Side-chain swaps in a nanobody against a DUF6966 domain-containing protein

A helical glutamate, ringed by hydrogen-bonding side chains of the starting nanobody, marks the site on the DUF6966 domain-containing protein of Candidatus Berkiella cookevillensis. All structures and binding effects here are model predictions, and experiments might show otherwise.

Target sequence: MCKRRKVTQSEEMIKIIKEIMILIEYDYIGKENRYYKYFEIVLERLNKPHDLKKMVKELRGLFGGMGTFNDFLLHKDLVTLLIEENDRLEEQKENLFSLCEEILGSDFK

Starting nanobody: EVQLVESGGGVVQPGGSLRLSCVASRITVSDHNMAWYRQTPGNQRDWLATIFPNGRTRYADSVKGRFTVSRDNAKNTVYLQMNSLRPEDTALYYCRDSNTDYWGQGTLVTVSS

Backbone model:
């Protein structure tokens, strides 16, 4: 029996991050994108023993102002936005943010 | 300075309903991640729900299906509709602007027979 237990918060975070990484591959820069590389490192840490609350505190920087992951958008080329893919990415950004809010409560800013 | 003013708390019997309001000033609620939290004595504030600028909502597992976050952009107000209330929902409820990290002063909900 492989799937009768509750999905952990770490497992949920892994699923969200994997979807984000798939979406970033649509960008014309692809896997060379700095956020793809950043999330690869986060994903590796999540697949090993870890302190989830400590990791979530580090993720706060993704959701800041200008120049953070929060304002990152996917492009087909230098000038053309990927409309549907960016809507999907925004949804995953929201999923990640809310999961972080749930994990840290008032400590997530 | 951002101001958030919660209201609508009170005493209600188990199984009852309440609607909380959060009136905001100096921000536009439809431009920010607006959230509800609650706090019991001796504990940190627990996240309950967020409404995002595009209108999408997210809920903590403990309240999913019973609580609904919404907003009225014309009144610059965020709501928390709480149904099927239980004694363990007794808490001080806070509105938060997650983008600026400002909090209201809270409104007390007591669920008791």

Numbering is sequential along each chain and follows no antibody scheme. The glutamate is target E101, met by binder Y37, W47, T50 and S98. The binder's CDR2 loop lies over an acidic stretch around target E94, while its framework and CDR3 reach the target's C-terminal tail. Each design is compared with the baseline, the best design so far.

With R58K/T100N, the complex is predicted to be far more stable. In CDR2, K58 keeps the arginine's hydrogen bond to target N95 and its packing against target S98, but gives up the salt bridge to target E94. Binder position 100, in CDR3, makes no lasting contact before or after. These contacts do not explain the gain, and neither swap can be credited alone. Both enter the baseline.

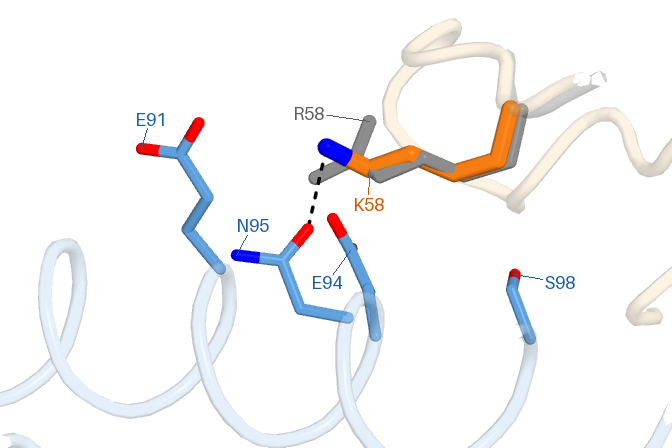
R58K beside target E91, E94, N95 and S98, with the old side chain in gray, the new one in orange and target residues in blue. Throughout, dashed lines are the polar contacts of just the one model drawn; the discussion ignores those that don't recur across predictions.

F52H/K58S is predicted to reduce affinity sharply. In the baseline, CDR2 residue F52 rests against target E94 and F97, and binder K58 engages target N95 and S98. The variant cannot be placed reliably on the target, so its contacts are unknown. A more polar ring and a much shorter side chain could each weaken the hold on the helix. The baseline stands.

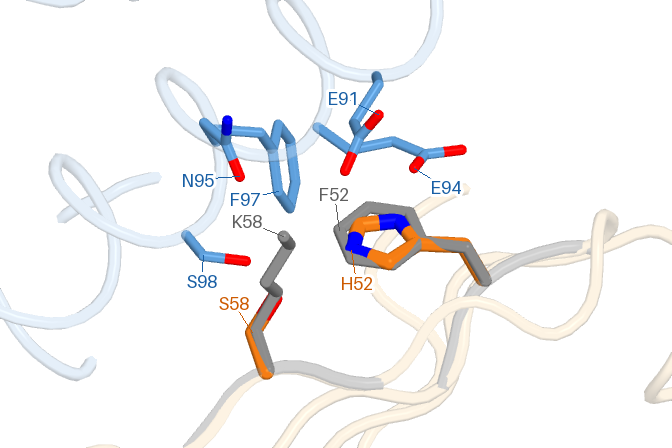
F52H/K58S laid onto the earlier design's pose, with target E91, E94, N95, F97 and S98.

The H32N variant is expected to bind about as well as the baseline. Neither histidine nor asparagine at this CDR1 position touches the target consistently, which fits a neutral result. A hydrogen bond from binder Q44 to the backbone of target L104 disappears at no evident cost. The swap is not carried forward.

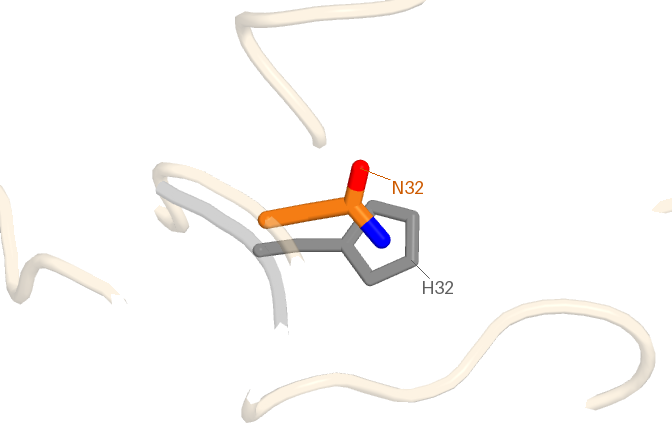
H32N, with no target residue close enough to be drawn.

The predicted affinity of the D101E variant falls below the baseline. This CDR3 residue lies against target K109 in both forms, keeping its charge while growing by a methylene group. Elsewhere, binder N33 loses contact with target F97, binder Y37 gains contact with target S106, and the backbone of binder D61 bonds to target E102. These mixed changes offer no clear cause, and the aspartate stays.

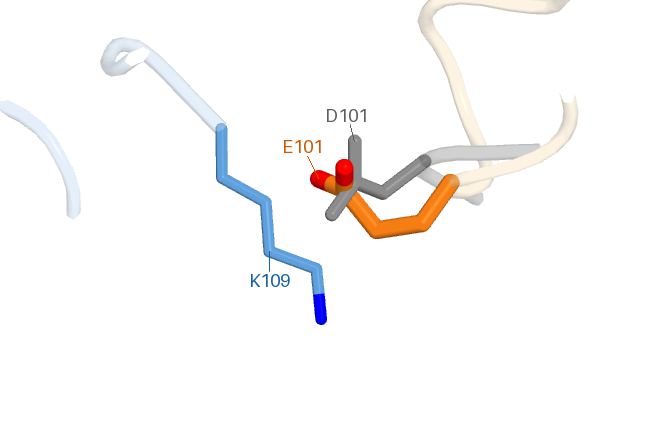
D101E beside target K109.

If the binder acquires F52H/S98P, the modelled complex becomes far less stable, and no dependable pose emerges. Binder S98, in CDR3, normally touches target F97 and hydrogen-bonds to target E101. Proline removes that hydroxyl and constrains the backbone, while histidine again replaces the ring lying on target E94 and F97. Either could account for the loss, and neither is kept.

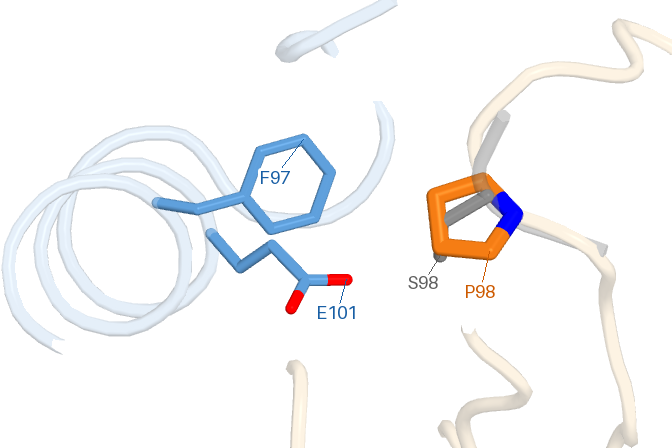
S98P laid onto the earlier design's pose, with target F97 and E101.

N54T, compared with the baseline, is predicted to enhance affinity. Both asparagine and threonine at this CDR2 position hydrogen-bond to target E94, so the contacts alone do not explain the improvement. The branched, less flexible threonine may present its donor to the carboxylate more steadily. T54 joins the baseline.

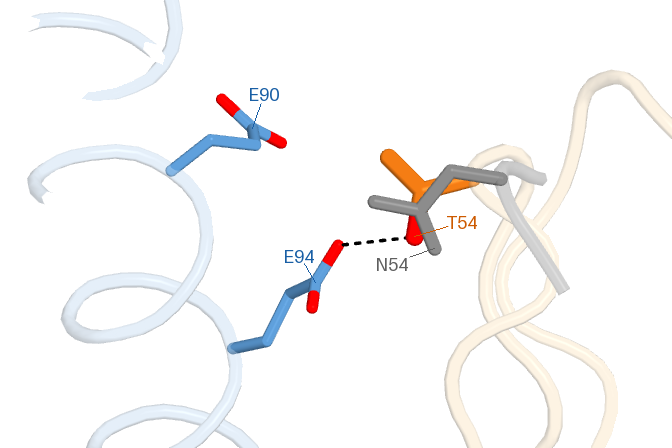
N54T beside target E90 and E94.

The N33Y variant is expected to bind less well. In CDR1, the tyrosine retains the asparagine's contact with target F97, reaches target F63 and N70, and hydrogen-bonds to the latter. However, the pose shifts: binder W47 and T50 lose their hydrogen bonds to target E101, and binder Y37 leaves target G105. New contacts, including a salt bridge from binder R96 to target E101, apparently fail to compensate. The baseline is unchanged.

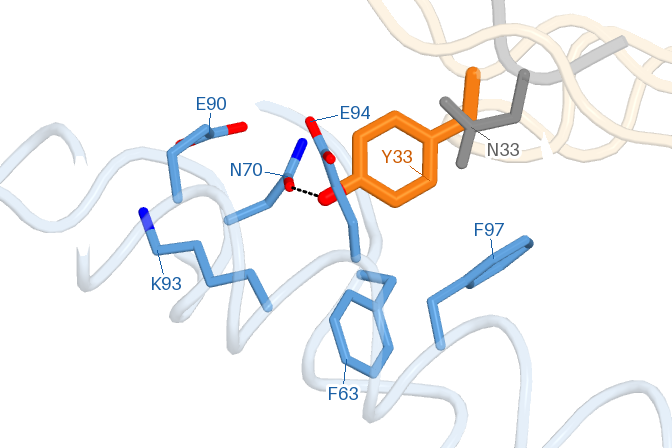
N33Y among target F63, N70, E90, K93, E94 and F97.

For T50Y/F52Y, computed affinity sinks far below the baseline. The swaps enlarge two CDR2 residues, T50, which bonds to target E101, and F52, which covers target E94 and F97. The variant has no trustworthy placement. Crowding by a tyrosine in the space of a threonine is plausible, although the added hydroxyl at position 52 may also matter. Both swaps are dropped.

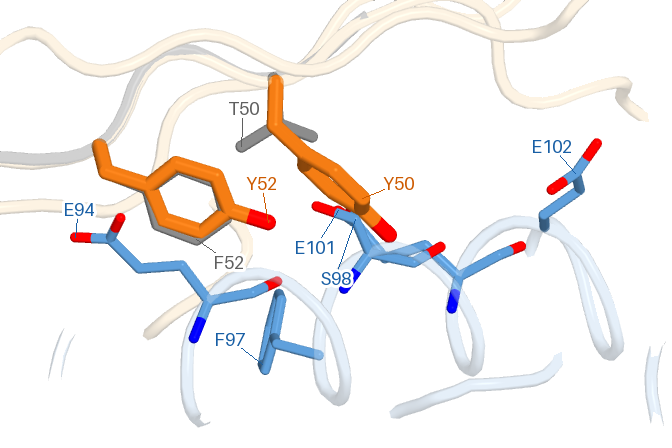
T50Y/F52Y laid onto the earlier design's pose, with target E94, F97, S98, E101 and E102.

With F52D/N99S, the complex is predicted to be much less stable, and its geometry is uncertain. Binder N99, in CDR3, has no persistent contact in this baseline. Aspartate at binder position 52 removes the aromatic surface and would put a negative charge beside target E94. That makes it the likelier cause, though the pair does not isolate it. Neither swap is retained.

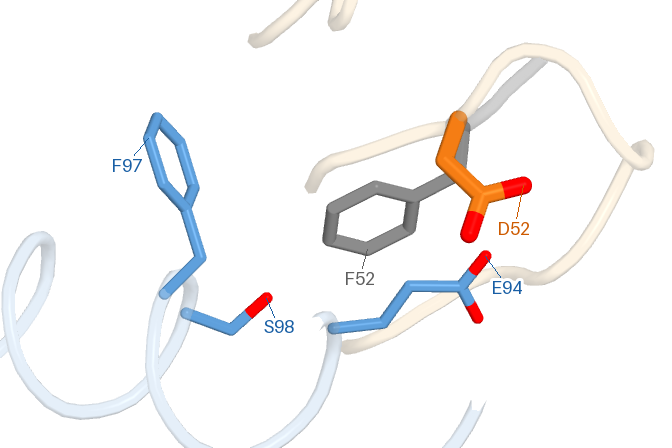
F52D laid onto the earlier design's pose, with target E94, F97 and S98.

R96S/D101P is predicted to weaken binding greatly. Both CDR3 residues face the target's tail in the baseline, R96 bonding to the backbone of target F108 and D101 lying against target K109. No reliable pose is found for the variant. Serine probably lacks the arginine's reach, and proline may distort the loop. The baseline remains.

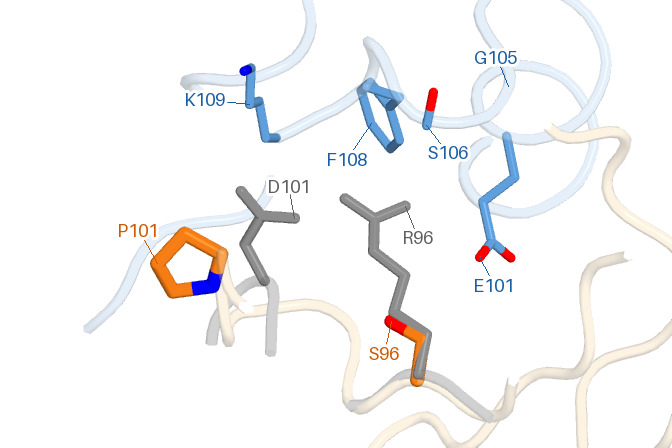
R96S/D101P laid onto the earlier design's pose, with target E101, G105, S106, F108 and K109.

The N33D/T50S variant is expected to bind far worse. Binder residue 33 leaves target F97 and only grazes target N70, while binder residue 50 loses its bond to target E101 and merely brushes target F97. The pose moves, and binder Y37, W47 and R96 lose interactions with target G105, E101 and F108, respectively. Added negative charge near an acidic surface, or loss of the threonine's methyl group, may start the slippage. The design is set aside.

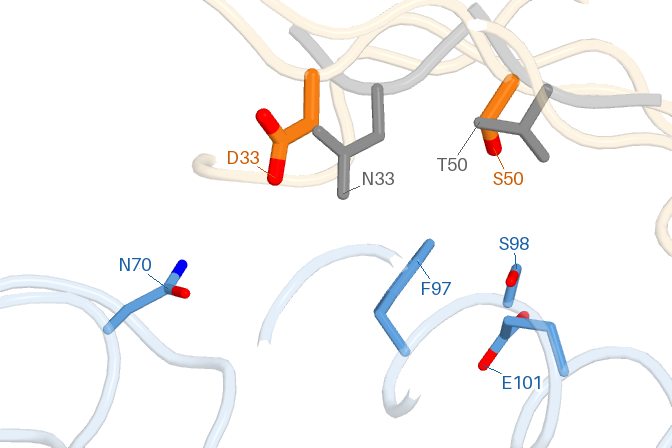
N33D/T50S beside target N70, F97, S98 and E101.

The modelled affinity of the S98I variant drops far below the baseline. Isoleucine still contacts target F97 but cannot replace the serine's hydrogen bond to target E101. Binder W47 also loses its bond to that glutamate, and binder N33 and Y37 lose packing contacts. As with N33Y, a salt bridge from binder R96 to target E101 appears without rescuing the design. This suggests that the carboxylate needs a small donor here, and serine stays.

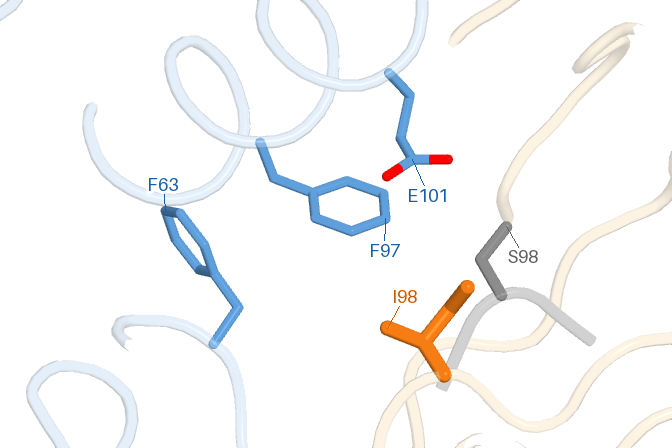
S98I beside target F63, F97 and E101.

If the binder acquires K58N, the predicted complex is more stable. Asparagine preserves the lysine's hydrogen bond to target N95 and its contact with target S98, and adds hydrogen bonds to target S98 and the backbone of target E94. A short amide that both donates and accepts seems to suit this part of the helix better than a long cation. N58 enters the baseline.

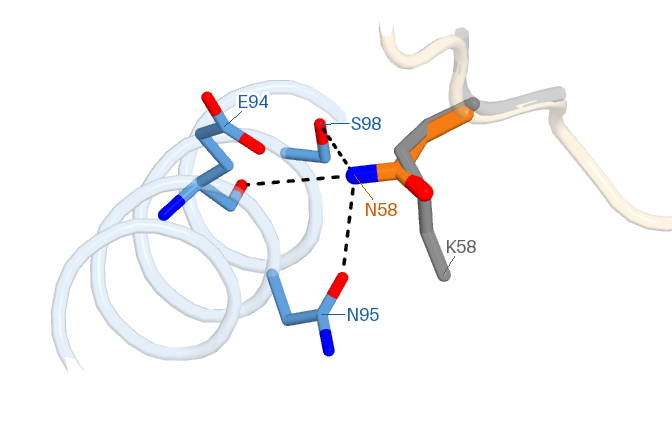
K58N beside target E94, N95 and S98.

T54N/N58R, which restores two starting residues, is predicted to reduce affinity steeply. Binder N54 still bonds to target E94. Binder R58 retains contact with target N95 and S98 and forms a salt bridge with target E91, but lacks the asparagine's extra hydrogen bonds. The result agrees with the earlier gains at both positions and suggests that a salt bridge need not outweigh a close polar fit. T54 and N58 remain.

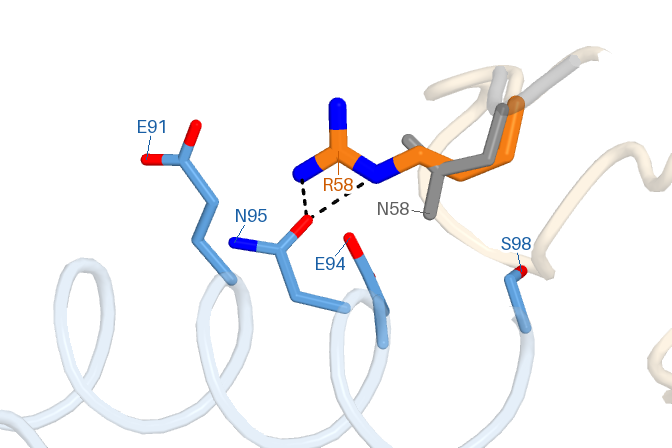
N58R beside target E91, E94, N95 and S98.

The N33Y/N99L variant is expected to bind better. Binder Y33 stays against target F97 and adds a hydrogen bond to target N70. Binder L99 keeps the backbone hydrogen bond to target R60 that N99 makes in this baseline, and settles against target F63 and F97. Binder F52 loses target F97 and binder D101 loses target K109, but this time the bonds to target E101 survive. Leucine on the aromatic patch may be what makes the tyrosine acceptable, although it is never tested alone and binder position 58 has also changed since the earlier N33Y design. Both swaps are adopted.

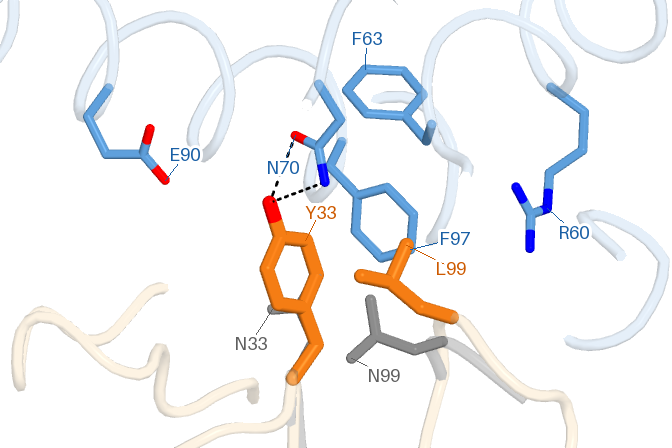
N33Y/N99L among target R60, F63, N70, E90 and F97.

For R96H, predicted affinity falls far below the baseline. The arginine's hydrogen bond to the backbone of target F108 gives way to a glancing contact with target K109, and binder L99 loses its backbone bond to target R60. Histidine is probably too short to secure the tail in the same way. R96 is retained.

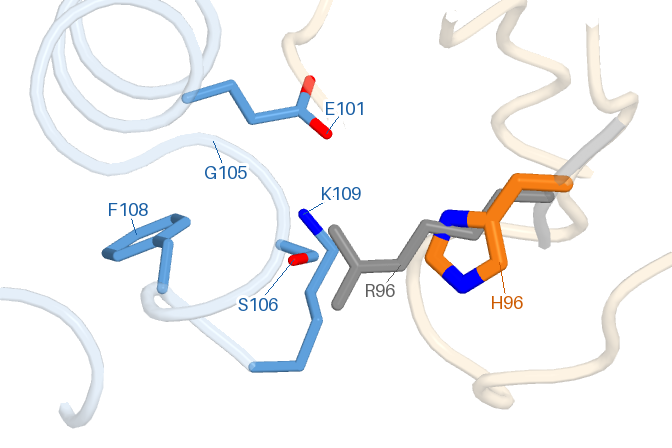
R96H beside target E101, G105, S106, F108 and K109.

With R56N, the modelled complex is far less stable. In CDR2, R56 forms salt bridges with target D87 and E94 and lies along target E91 and E94. Asparagine reaches only target E94, through packing and a hydrogen bond, and the backbone bond from binder L99 to target R60 is again lost. This acidic cluster appears to reward length and positive charge. The swap is rejected.

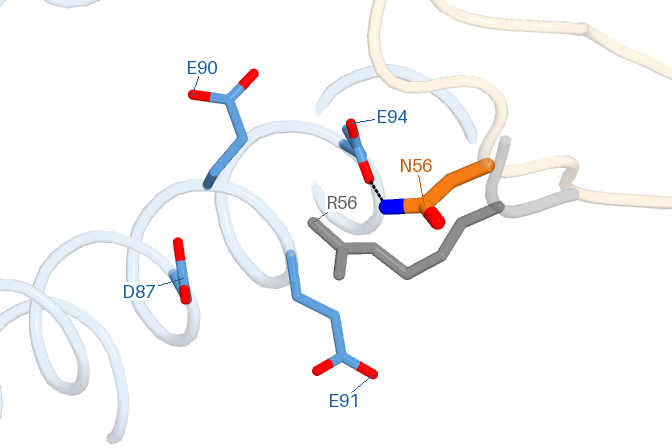
R56N beside target D87, E90, E91 and E94.

The best design overall carries N33Y/N54T/R58N/N99L/T100N relative to the start. It is predicted to bind far better than the starting nanobody, and its interface is modelled with confidence.

Final nanobody: EVQLVESGGGVVQPGGSLRLSCVASRITVSDHYMAWYRQTPGNQRDWLATIFPTGRTNYADSVKGRFTVSRDNAKNTVYLQMNSLRPEDTALYYCRDSLNDYWGQGTLVTVSS

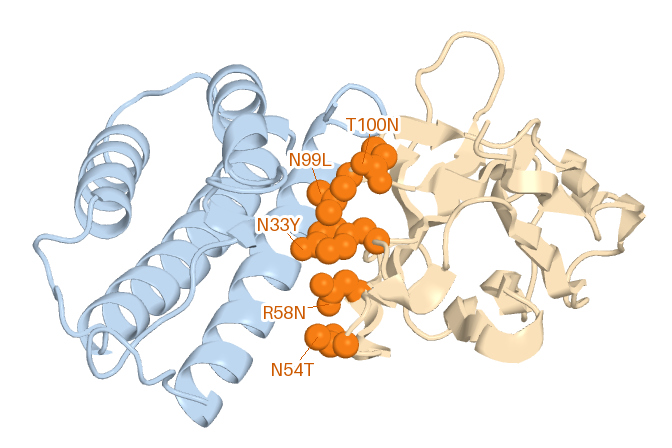
The whole final complex, with the target in pale blue, the binder in pale orange and side chains that differ from the start as orange spheres.

The predictions favor a binder that surrounds target E101 with neutral hydrogen-bond donors, here Y37, W47, T50 and S98. Along the acidic helix, they favor arginine at binder position 56 for target D87 and E94, threonine at 54 and asparagine at 58, so positive charge pays at one position while a short amide does better nearby. Binder F52 is best kept, although every replacement comes with a second swap. Around target F63, N70 and F97, the preferred combination is binder Y33 with the hydrophobic L99. The target's tail is held by binder R96, with framework R45 and W103 against target S106.

The predictions disfavor bulky or non-donating side chains beside target E101, shorter replacements for binder R56 or R96, and new contacts gained at the expense of the hydrogen bonds to that glutamate. They also disfavor glutamate at binder position 101 and, on the evidence of paired swaps only, aspartate at binder positions 33 and 52 and proline at 98 and 101.